A loop aspartate stands out on this target, a PqqD family protein from Thermoprotei: in the starting complex, a cluster of light-chain residues from the antibody Fv closes around it. All the structures and binding effects here are computed predictions, not measurements.

Target: MSEEHTADTGAKSRYEEIRALKPLRQGTFLGEEGEKFYVAKSEEEVYELSPLAYYIWLLCDGEHTVEDVANTISSEVNMPLEDIVEPLVEVLESLHGAQLVVY

Starting Fv: VH: QVQLVQSGAEVKKPGASVKVSCKASGYTFTSYALNWVRQATGQGLEWMGWILPKRDKKGYAQKFQGRVTMTRNTSISTAYMELSSLRSEDTAVYYCARNHLDEGGNAMEYWGQGTTVTVSS VL: QSVLTQPPSVSAAPGQKVTISCSGSSSNTRFGIFSWYQQLPGTAPKLLIYDNKKRPSGIPDRFSGSKSGTSATLGITGLQTGDEADYYCGTQLGKGGFGWVFGGGTKLTVL

The two are predicted to dock like this:
């Protein structure tokens, strides 16, 4: 296969729920050190982001939908949209849980 | 109420240094970044850098790297900006500004009254 | 050249509408989050719009903001003589940049 779809994951279902929402990043970028990117919501709330999480966080400008963000990534890394959706949702939900992104 | 009160006007000669203070009240000083922004007469706003007061972490605009030092004294809720090797082009009003209270921090909401620095021979 | 470009001046009569553009010219502004500031003569800047389109408490709804691509727009309706001021857009730079940039400012004259 080609494409043995082992089951619809929670990420695909979640994507369909959020694809039209326009995520808005929260916090201030403090700088990078190695492969770690630091974002602060306040002095007490400093977060260390992976390169992928930081990249996705930067795309969240409150005017692009989750689908727009997925298409942007797909175009920039030259990969099919279906390969982008699951990792994108996982990162967005992690950022949202930390309130580094709001819908 | 959030308030940022800056030190008074300064007149300096070229080559000197100036240190502007910004005393904060009405919020927890160590919980928010402070920015420094200047405006030459008849010109636009120019960002100089920021400081995180609790950890004394700071970042400077490339243009001012090597000439600017941002510090603070947390016991009196006061931030400082020092600019050295002054030139006539440094004549400007200097502002401190705190980020927006919203968790996003995507704007400068509270501004000091400004400190006029005049560099003349 | 400025990263954010604004027209140097705009004018309109009392009661009219005006828009002020703010155009980013680099990839650093493609995903920028814009804010707008009013500076009345002899005063510090005052925040009008944050997060592209939100108004702080106390800013009347005749001030509006929007963003499309690398460009932001401030709209002012029901112009009053007290709106005569300089207006600045600003954005925090993202990937490839650090800190804040402001547009060059737009002088609004109410005739």
């Amino acid at each position: 296969m080609s494409e043995e779809h082992t089951a619809d994951t929670g990420a695909k279902s979640r994507y369909e729920e959020i694809r039209a929402l326009k995520p808005l990043r929260q916090g201030t970028f403090l700088g990078e050190e190695g492969e770690k990117f630091y974002v602060a919501k306040s002095e007490e709330e400093v977060y260390e982001l992976s390169p992928l999480a930081y990249y996705i966080w930067l795309l969240c400008d409150g005017e692009h939908t989750v689908e727009d963000v997925a298409n942007t990534i797909s175009s920039e890394v030259n990969m099919p949209l279906e390969d982008i959706v699951e990792p994108l949702v996982e990162v967005l939900e992690s950022l949202h849980g930390a309130q580094l992104v709001v819908y | 109420q959030v308030q940022l009160v800056q030190s008074g006007a300064e007149v300096k000669k070229p080559g000197a240094s100036v240190k502007v203070s910004c005393k904060a009240s009405g919020y927890t000083f160590t919980s928010y970044a402070l920015n420094w922004v200047r405006q030459a007469t008849g010109q636009g706003l120019e960002w100089m850098g920021w400081i995180l007061p609790k950890r004394d972490k700071k970042g400077y605009a490339q243009k001012f790297q090597g000439r600017v030092t941002m510090t603070r004294n947390t016991s009196i809720s006061t931030a400082y900006m020092e600019l050295s090797s002054l030139r006539s082009e440094d004549t400007a009003v200097y502002y401190c500004a705190r980020n927006h209270l919203d968790e996003g921090g995507n704007a400068m909401e509270y501004w000091g009254q400004g400190t006029t620095v005049t560099v003349s021979s | 050249q400025s990263v954010l470009t604004q027209p140097p001046s705009v004018s309109a009569a009392p009661g009219q509408k005006v828009t002020i553009s703010c155009s980013g010219s680099s990839s650093n502004t493609r995903f920028g989050i814009f804010s707008w500031y009013q500076q009345l003569p002899g005063t510090a800047p005052k925040l009008l719009i944050y997060d592209n389109k939100k108004r702080p408490s106390g800013i009347p709804d005749r001030f509006s903001g929007s963003k499309s691509g690398t460009s932001a727009t401030l709209g002012i309706t029901g112009l009053q003589t007290g709106d005569e001021a300089d207006y600045y857009c600003g954005t925090q730079l993202g990937k490839g940049g650090f800190g804040w940039v402001f547009g060059g400012g737009t002088k609004l004259t109410v005739l």

HC and LC mark the binder's heavy and light chains, and numbering runs sequentially along each chain. The aspartate is target D61, which meets LC F31, I33, N52 and K67. The HC covers target L30, E43 and the loop around Q26. Each design is built on the best so far, the incumbent, and compared with it.

## Design 1: HC R55→H / HC G104→H / LC K54→I

HC G104, in CDR-H3, hydrogen-bonds through its backbone to target Q26 and G27. HC R55 only grazes target E43, as LC K54 does target L24. Under these changes, the interface is predicted to become much weaker. No reliable pose emerges. Histidine may crowd the close approach of CDR-H3, but the three changes cannot be separated.

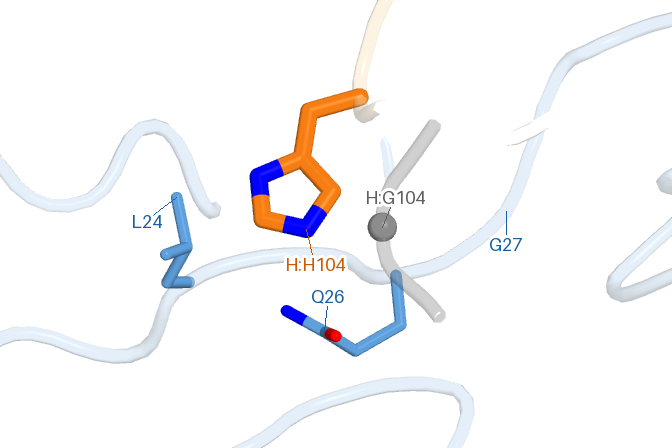
HC G104→H is shown with the old residue in gray, the new one in orange, and target L24, Q26 and G27 in blue. Each close-up shows one of several predicted models, with close polar atoms joined by dashes; the discussion ignores those that don't recur across predictions.

## Design 2: HC G104→T

This changes only the glycine that bonds to target Q26 and G27. The thing to know about HC G104→T is that it leaves the predicted interaction about where it was. Threonine brushes target Q26, G27 and T28 without those hydrogen bonds, and HC E103 stops packing against target K41. The contacts don't explain why these losses cost so little. Glycine stays.

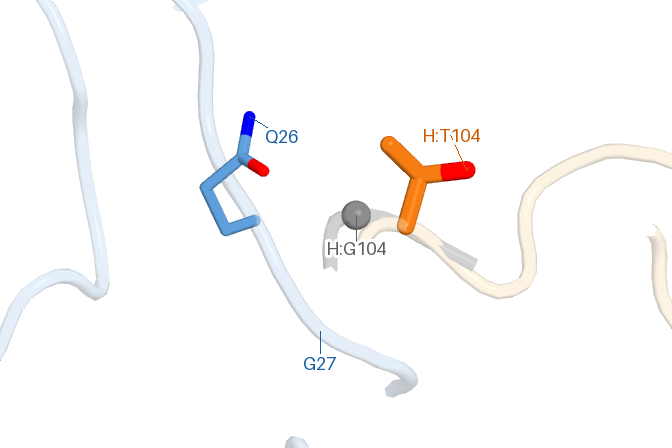
HC G104→T is shown beside target Q26 and G27.

## Design 3: HC S31→F / LC F31→H / LC F98→A

HC S31 hydrogen-bonds to target E44. LC F31 lies against target L59, D61 and H64, with a backbone bond to R25, while LC F98 skims target F29 and L30. Predicted effect on the binder's hold: looser. The complex is too uncertain for its contacts to be read. Losing a hydroxyl or either phenyl ring could be responsible.

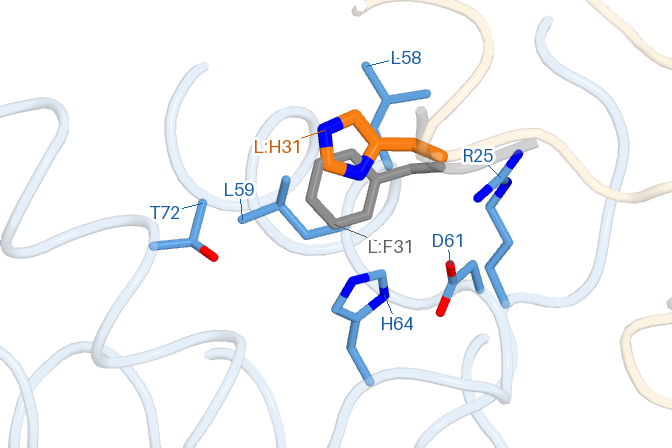
LC F31→H, with the variant laid onto the earlier pose, is shown among target R25, L58, L59, D61, H64 and T72.

## Design 4: LC F98→N

LC F98 sits in CDR-L3, in light contact with target strand residues F29 and L30. Now, when it comes to asparagine here, predicted binding gets worse. The Fv has no dependable placement. A small amide is probably a poor partner for this hydrophobic patch, which suggests the ring matters more than its slight contact implies.

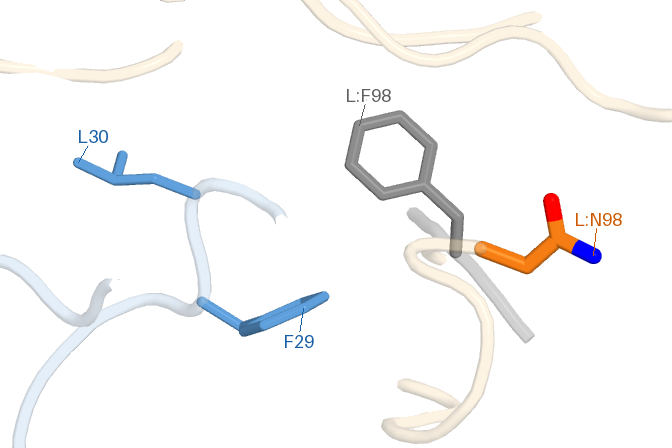
LC F98→N is shown next to target F29 and L30.

## Design 5: HC F29→L / HC K54→S / HC E103→D

HC F29 has no steady target contact. HC K54 rests against target E43 and bonds to it through the backbone, and HC E103 forms a salt bridge with target K41 while lying near the like-charged E45. The combined substitution is roughly neutral for predicted affinity, so it is not kept.

HC L29 still makes no steady contact, HC S54 just reaches target E43, and HC D103 just reaches target Q26. The salt bridge may be worth little, though the changes could also offset one another.

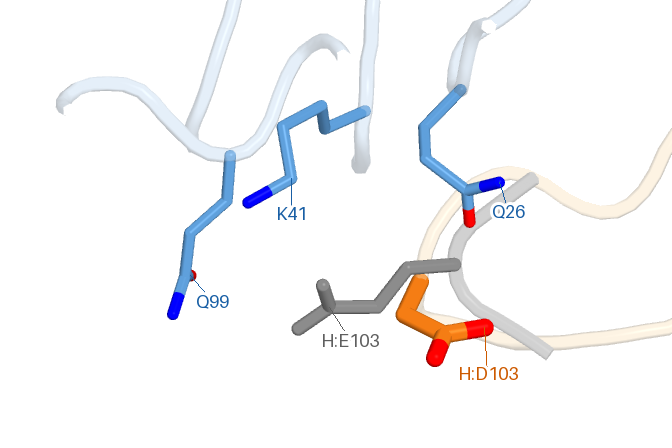
HC E103→D is shown with target Q26, K41 and Q99.

## Design 6: LC F31→H

This CDR-L1 phenylalanine covers target L59, D61 and H64, and its backbone bonds to target R25. With histidine, the interface is expected to become neither stronger nor weaker. Only the packing against target L59 remains, so a flat ring on that helix residue may be enough. The result also points toward the other changes, or the combination, as the trouble in design 3. The incumbent stands.

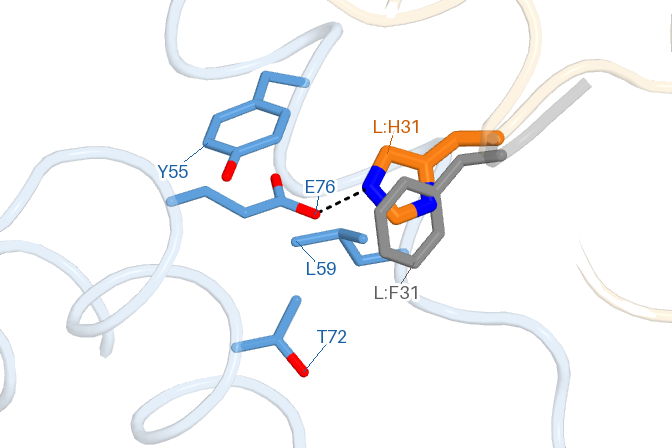
LC F31→H, with the old binder laid onto the new pose, is shown near target Y55, L59, T72 and E76.

## Design 7: HC L52→H

HC L52, in CDR-H2, nestles against target L30 and E43. The thing to know about histidine here is that it greatly weakens the predicted interaction. No trustworthy pose results. Likely the polar imidazole pays to shed water beside target L30 and gets no good hydrogen bond in return.

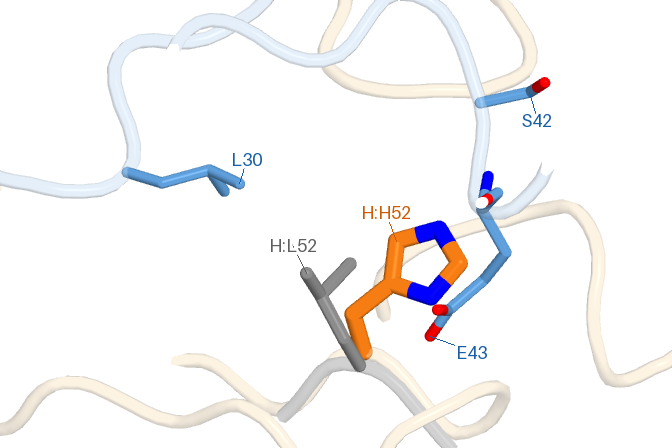
HC L52→H, with the variant laid onto the earlier pose, is shown with target L30, S42 and E43.

## Design 8: LC F31→P

Again the change removes the ring lying on target L59, D61 and H64, at the residue whose backbone bonds to target R25. Effect on the modelled hold: far looser. The binding geometry is unresolved. Since histidine is tolerated without the bond to R25, the likelier causes are the missing aromatic ring or proline's restriction of the CDR-L1 backbone.

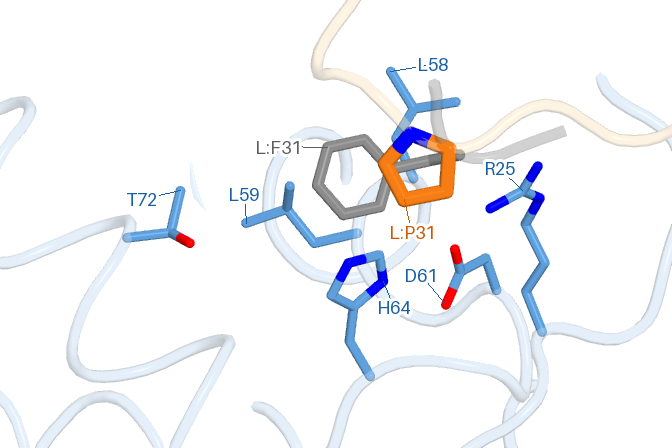
LC F31→P is shown among target R25, L58, L59, D61, H64 and T72.

## Design 9: HC R55→T

HC R55, in CDR-H2, makes only glancing contact with target E43. When it comes to threonine, predicted binding stays about where it was. The new residue grazes E43 too, and HC E103 loses its packing against target K41. The arginine's charge seems to add little in this setting. The starting Fv remains the incumbent.

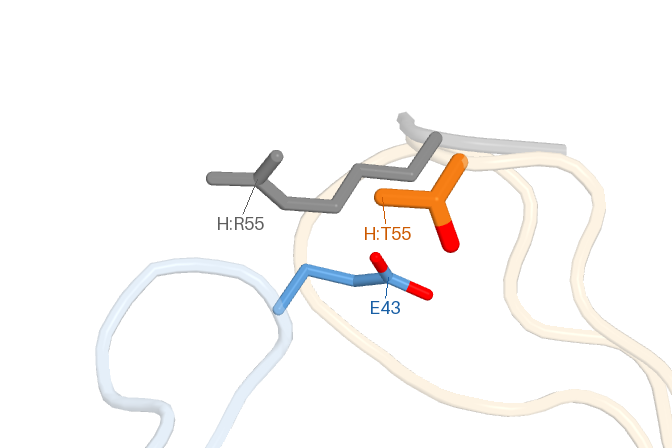
HC R55→T is shown beside target E43.

## Design 10: HC L52→F

The leucine being replaced contacts target L30 and E43. The HC L52→F substitution enhances predicted affinity, and this design becomes the incumbent. Phenylalanine keeps both contacts and extends to target T28 and A40, although HC E103 no longer lies against target K41. Set beside the histidine result, this suggests that the strand surface rewards nonpolar bulk, and that a ring alone is not enough.

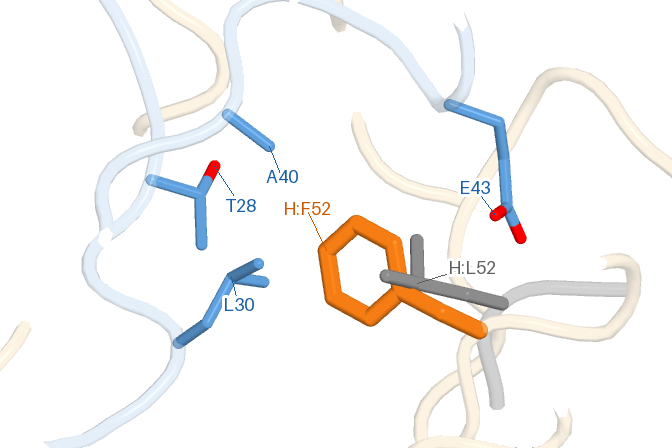
HC L52→F is shown with target T28, L30, A40 and E43.

## Design 11: HC G105→P

HC G105, in CDR-H3, scarcely meets target T28. Under this change, the interface is predicted to become much weaker. There is no credible pose to inspect. Glycine can adopt backbone angles that proline cannot, so the change probably distorts the loop facing target R25 through T28.

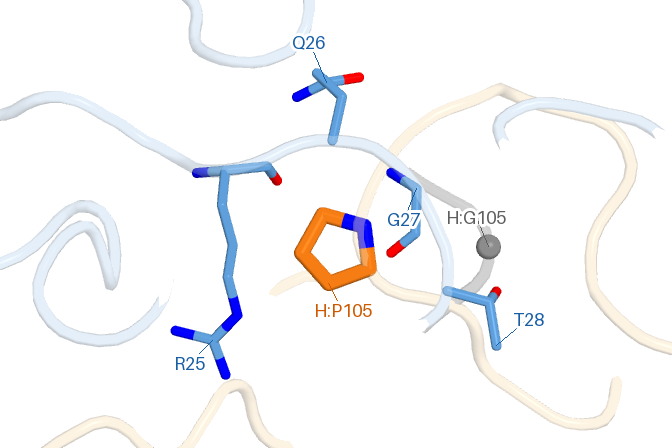
HC G105→P, with the variant laid onto the earlier pose, is shown along target R25, Q26, G27 and T28.

## Design 12: HC S31→R / HC Y32→L / HC F52→M

In the incumbent, HC S31 brushes target S42 and E43, and its CDR-H1 neighbor Y32 brushes E43. HC F52 covers target T28, L30, A40 and E43. The thing to know about this trio is that it strengthens the predicted interaction, and all three changes carry forward.

HC R31 makes a backbone-to-backbone hydrogen bond with target E43, HC L32 lightly touches target S42 and E43, and HC M52 sits against target L30 and E43. Replacing the aromatic side chains may let CDR-H1 settle closer to the target loop, but no single change can take the credit.

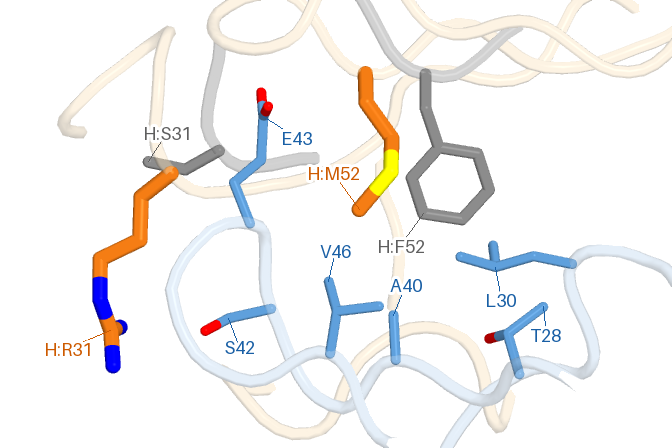
HC F52→M and HC S31→R are shown with target T28, L30, A40, S42, E43 and V46.

## Design 13: HC R31→S

This restores serine where the arginine's backbone bonds to that of target E43. Effect on the predicted hold: neither tighter nor looser. Serine makes the same bond, as suits a contact involving only main-chain atoms. The previous gain therefore probably comes from HC L32, HC M52 or both. The incumbent keeps its arginine.

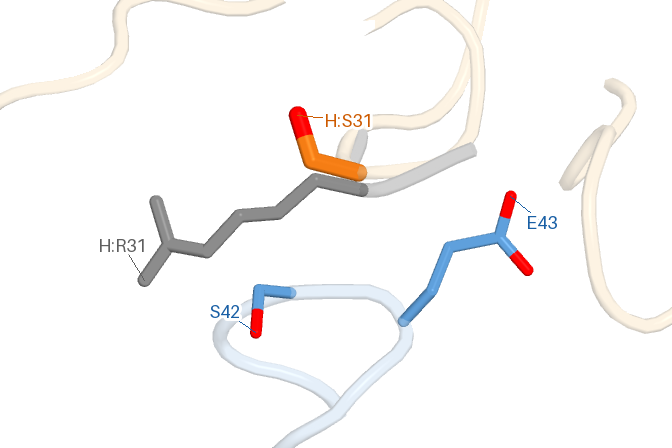
HC R31→S is shown beside target S42 and E43.

## Design 14: LC F98→R

By now LC F98 is packed against both target F29 and L30. When it comes to arginine, computed binding gets worse. It keeps contact with target F29 but loses L30, and new packing between HC K54 and target E44 does not make up the difference. As with asparagine, a polar group seems ill suited to this hydrophobic patch.

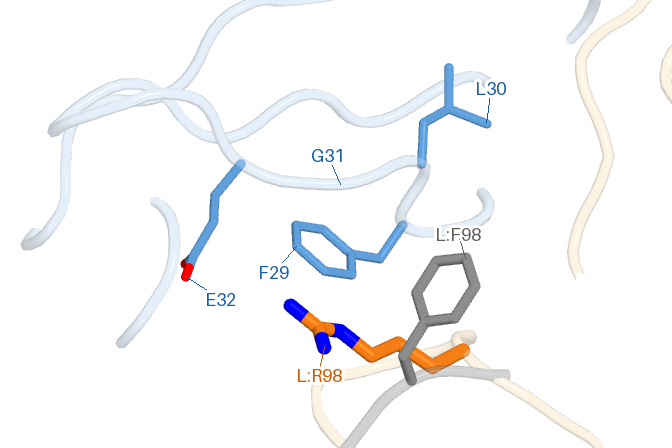
LC F98→R is shown with target F29, L30, G31 and E32.

## Design 15: HC N106→D

HC N106, in CDR-H3, is just within reach of target R25 and G27. The substitution sharply reduces predicted affinity. The pose shifts, the aspartate only grazes target T28, and LC F98 comes off target L30. Aspartate is nearly the same shape as asparagine, so the likely problem is the added charge or the lost hydrogen-bond donor next to the target backbone.

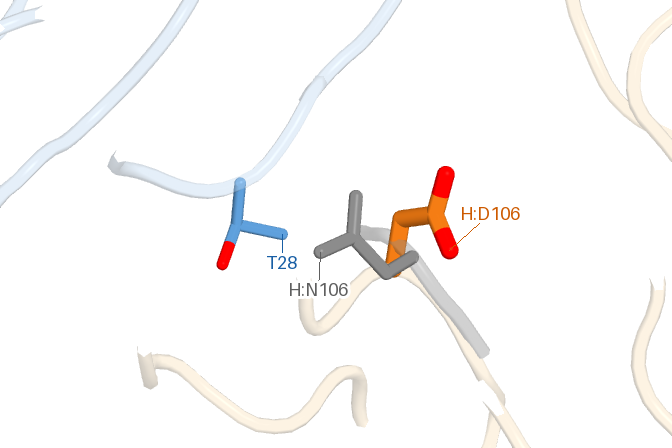
HC N106→D, with the old binder laid onto the new pose, is shown near target T28.

## Design 16: HC E103→S

In the incumbent, HC E103 has no salt bridge to target K41 and merely skims target Q26 and G27. Under HC E103→S, the interface is predicted to become much stronger, and the change is kept.

Serine's backbone hydrogen-bonds to that of target G27. Elsewhere, HC N99 gains a bond to target T28, and LC Q92 gains bonds to the backbone of target G27 and F29. A small, uncharged residue plausibly lets both CDR3 loops seat against this stretch. That would fit the lack of gain with aspartate, which keeps the charge, although that design has other changes too.

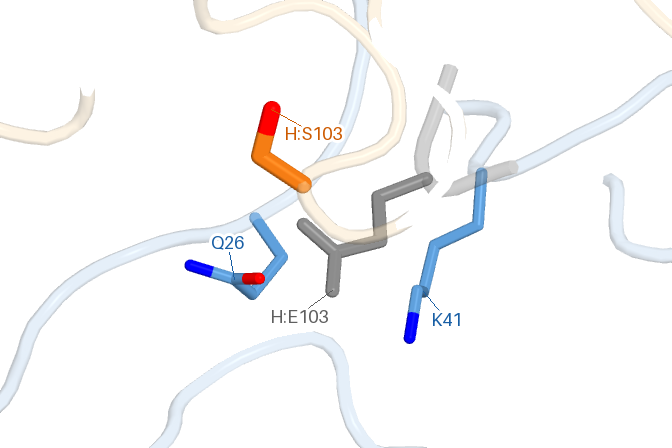
HC E103→S is shown with target Q26 and K41.

## The resulting Fv

Design 16 is the best overall, with predicted binding far better than the start. It carries HC S31→R / HC Y32→L / HC L52→M / HC E103→S and an unchanged LC.

Final Fv: VH: QVQLVQSGAEVKKPGASVKVSCKASGYTFTRLALNWVRQATGQGLEWMGWIMPKRDKKGYAQKFQGRVTMTRNTSISTAYMELSSLRSEDTAVYYCARNHLDSGGNAMEYWGQGTTVTVSS VL: QSVLTQPPSVSAAPGQKVTISCSGSSSNTRFGIFSWYQQLPGTAPKLLIYDNKKRPSGIPDRFSGSKSGTSATLGITGLQTGDEADYYCGTQLGKGGFGWVFGGGTKLTVL

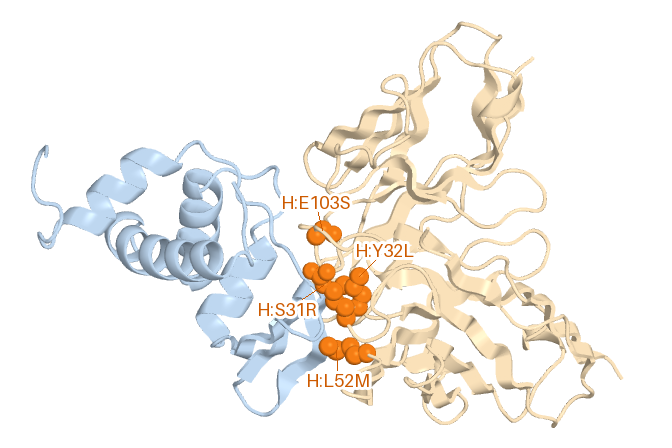
The whole final complex is shown with the target in pale blue, the binder in pale orange, and the side chains that differ from the start as orange spheres.

## What this target wants

Along target R25 through F29, the predictions favor small or neutral polar residues that can hydrogen-bond, largely to the backbone. That means serine at HC 103, asparagine at HC 99 and 106, and glutamine at LC 92, with glycine kept at HC 105. HC 104 tolerates threonine.

Around target L30, they favor hydrophobic side chains: phenylalanine at LC 98, and at HC 52 either phenylalanine or, alongside HC L32, methionine. HC W50 packs here too, though it is never varied. HC 31 holds target E43 through its backbone, so serine and arginine serve about equally.

On the LC side, the modelled interface rests on a ring at LC 31 against target L59, LC I33 and N52 beside target D61, and salt bridges from LC K67 to target D61 and LC R30 to target E76. Of these, only LC 31 is tested.

The predictions argue against proline at HC 105 or LC 31, acidic residues at HC 103 or 106, histidine at HC 52, and polar or charged replacements for LC F98.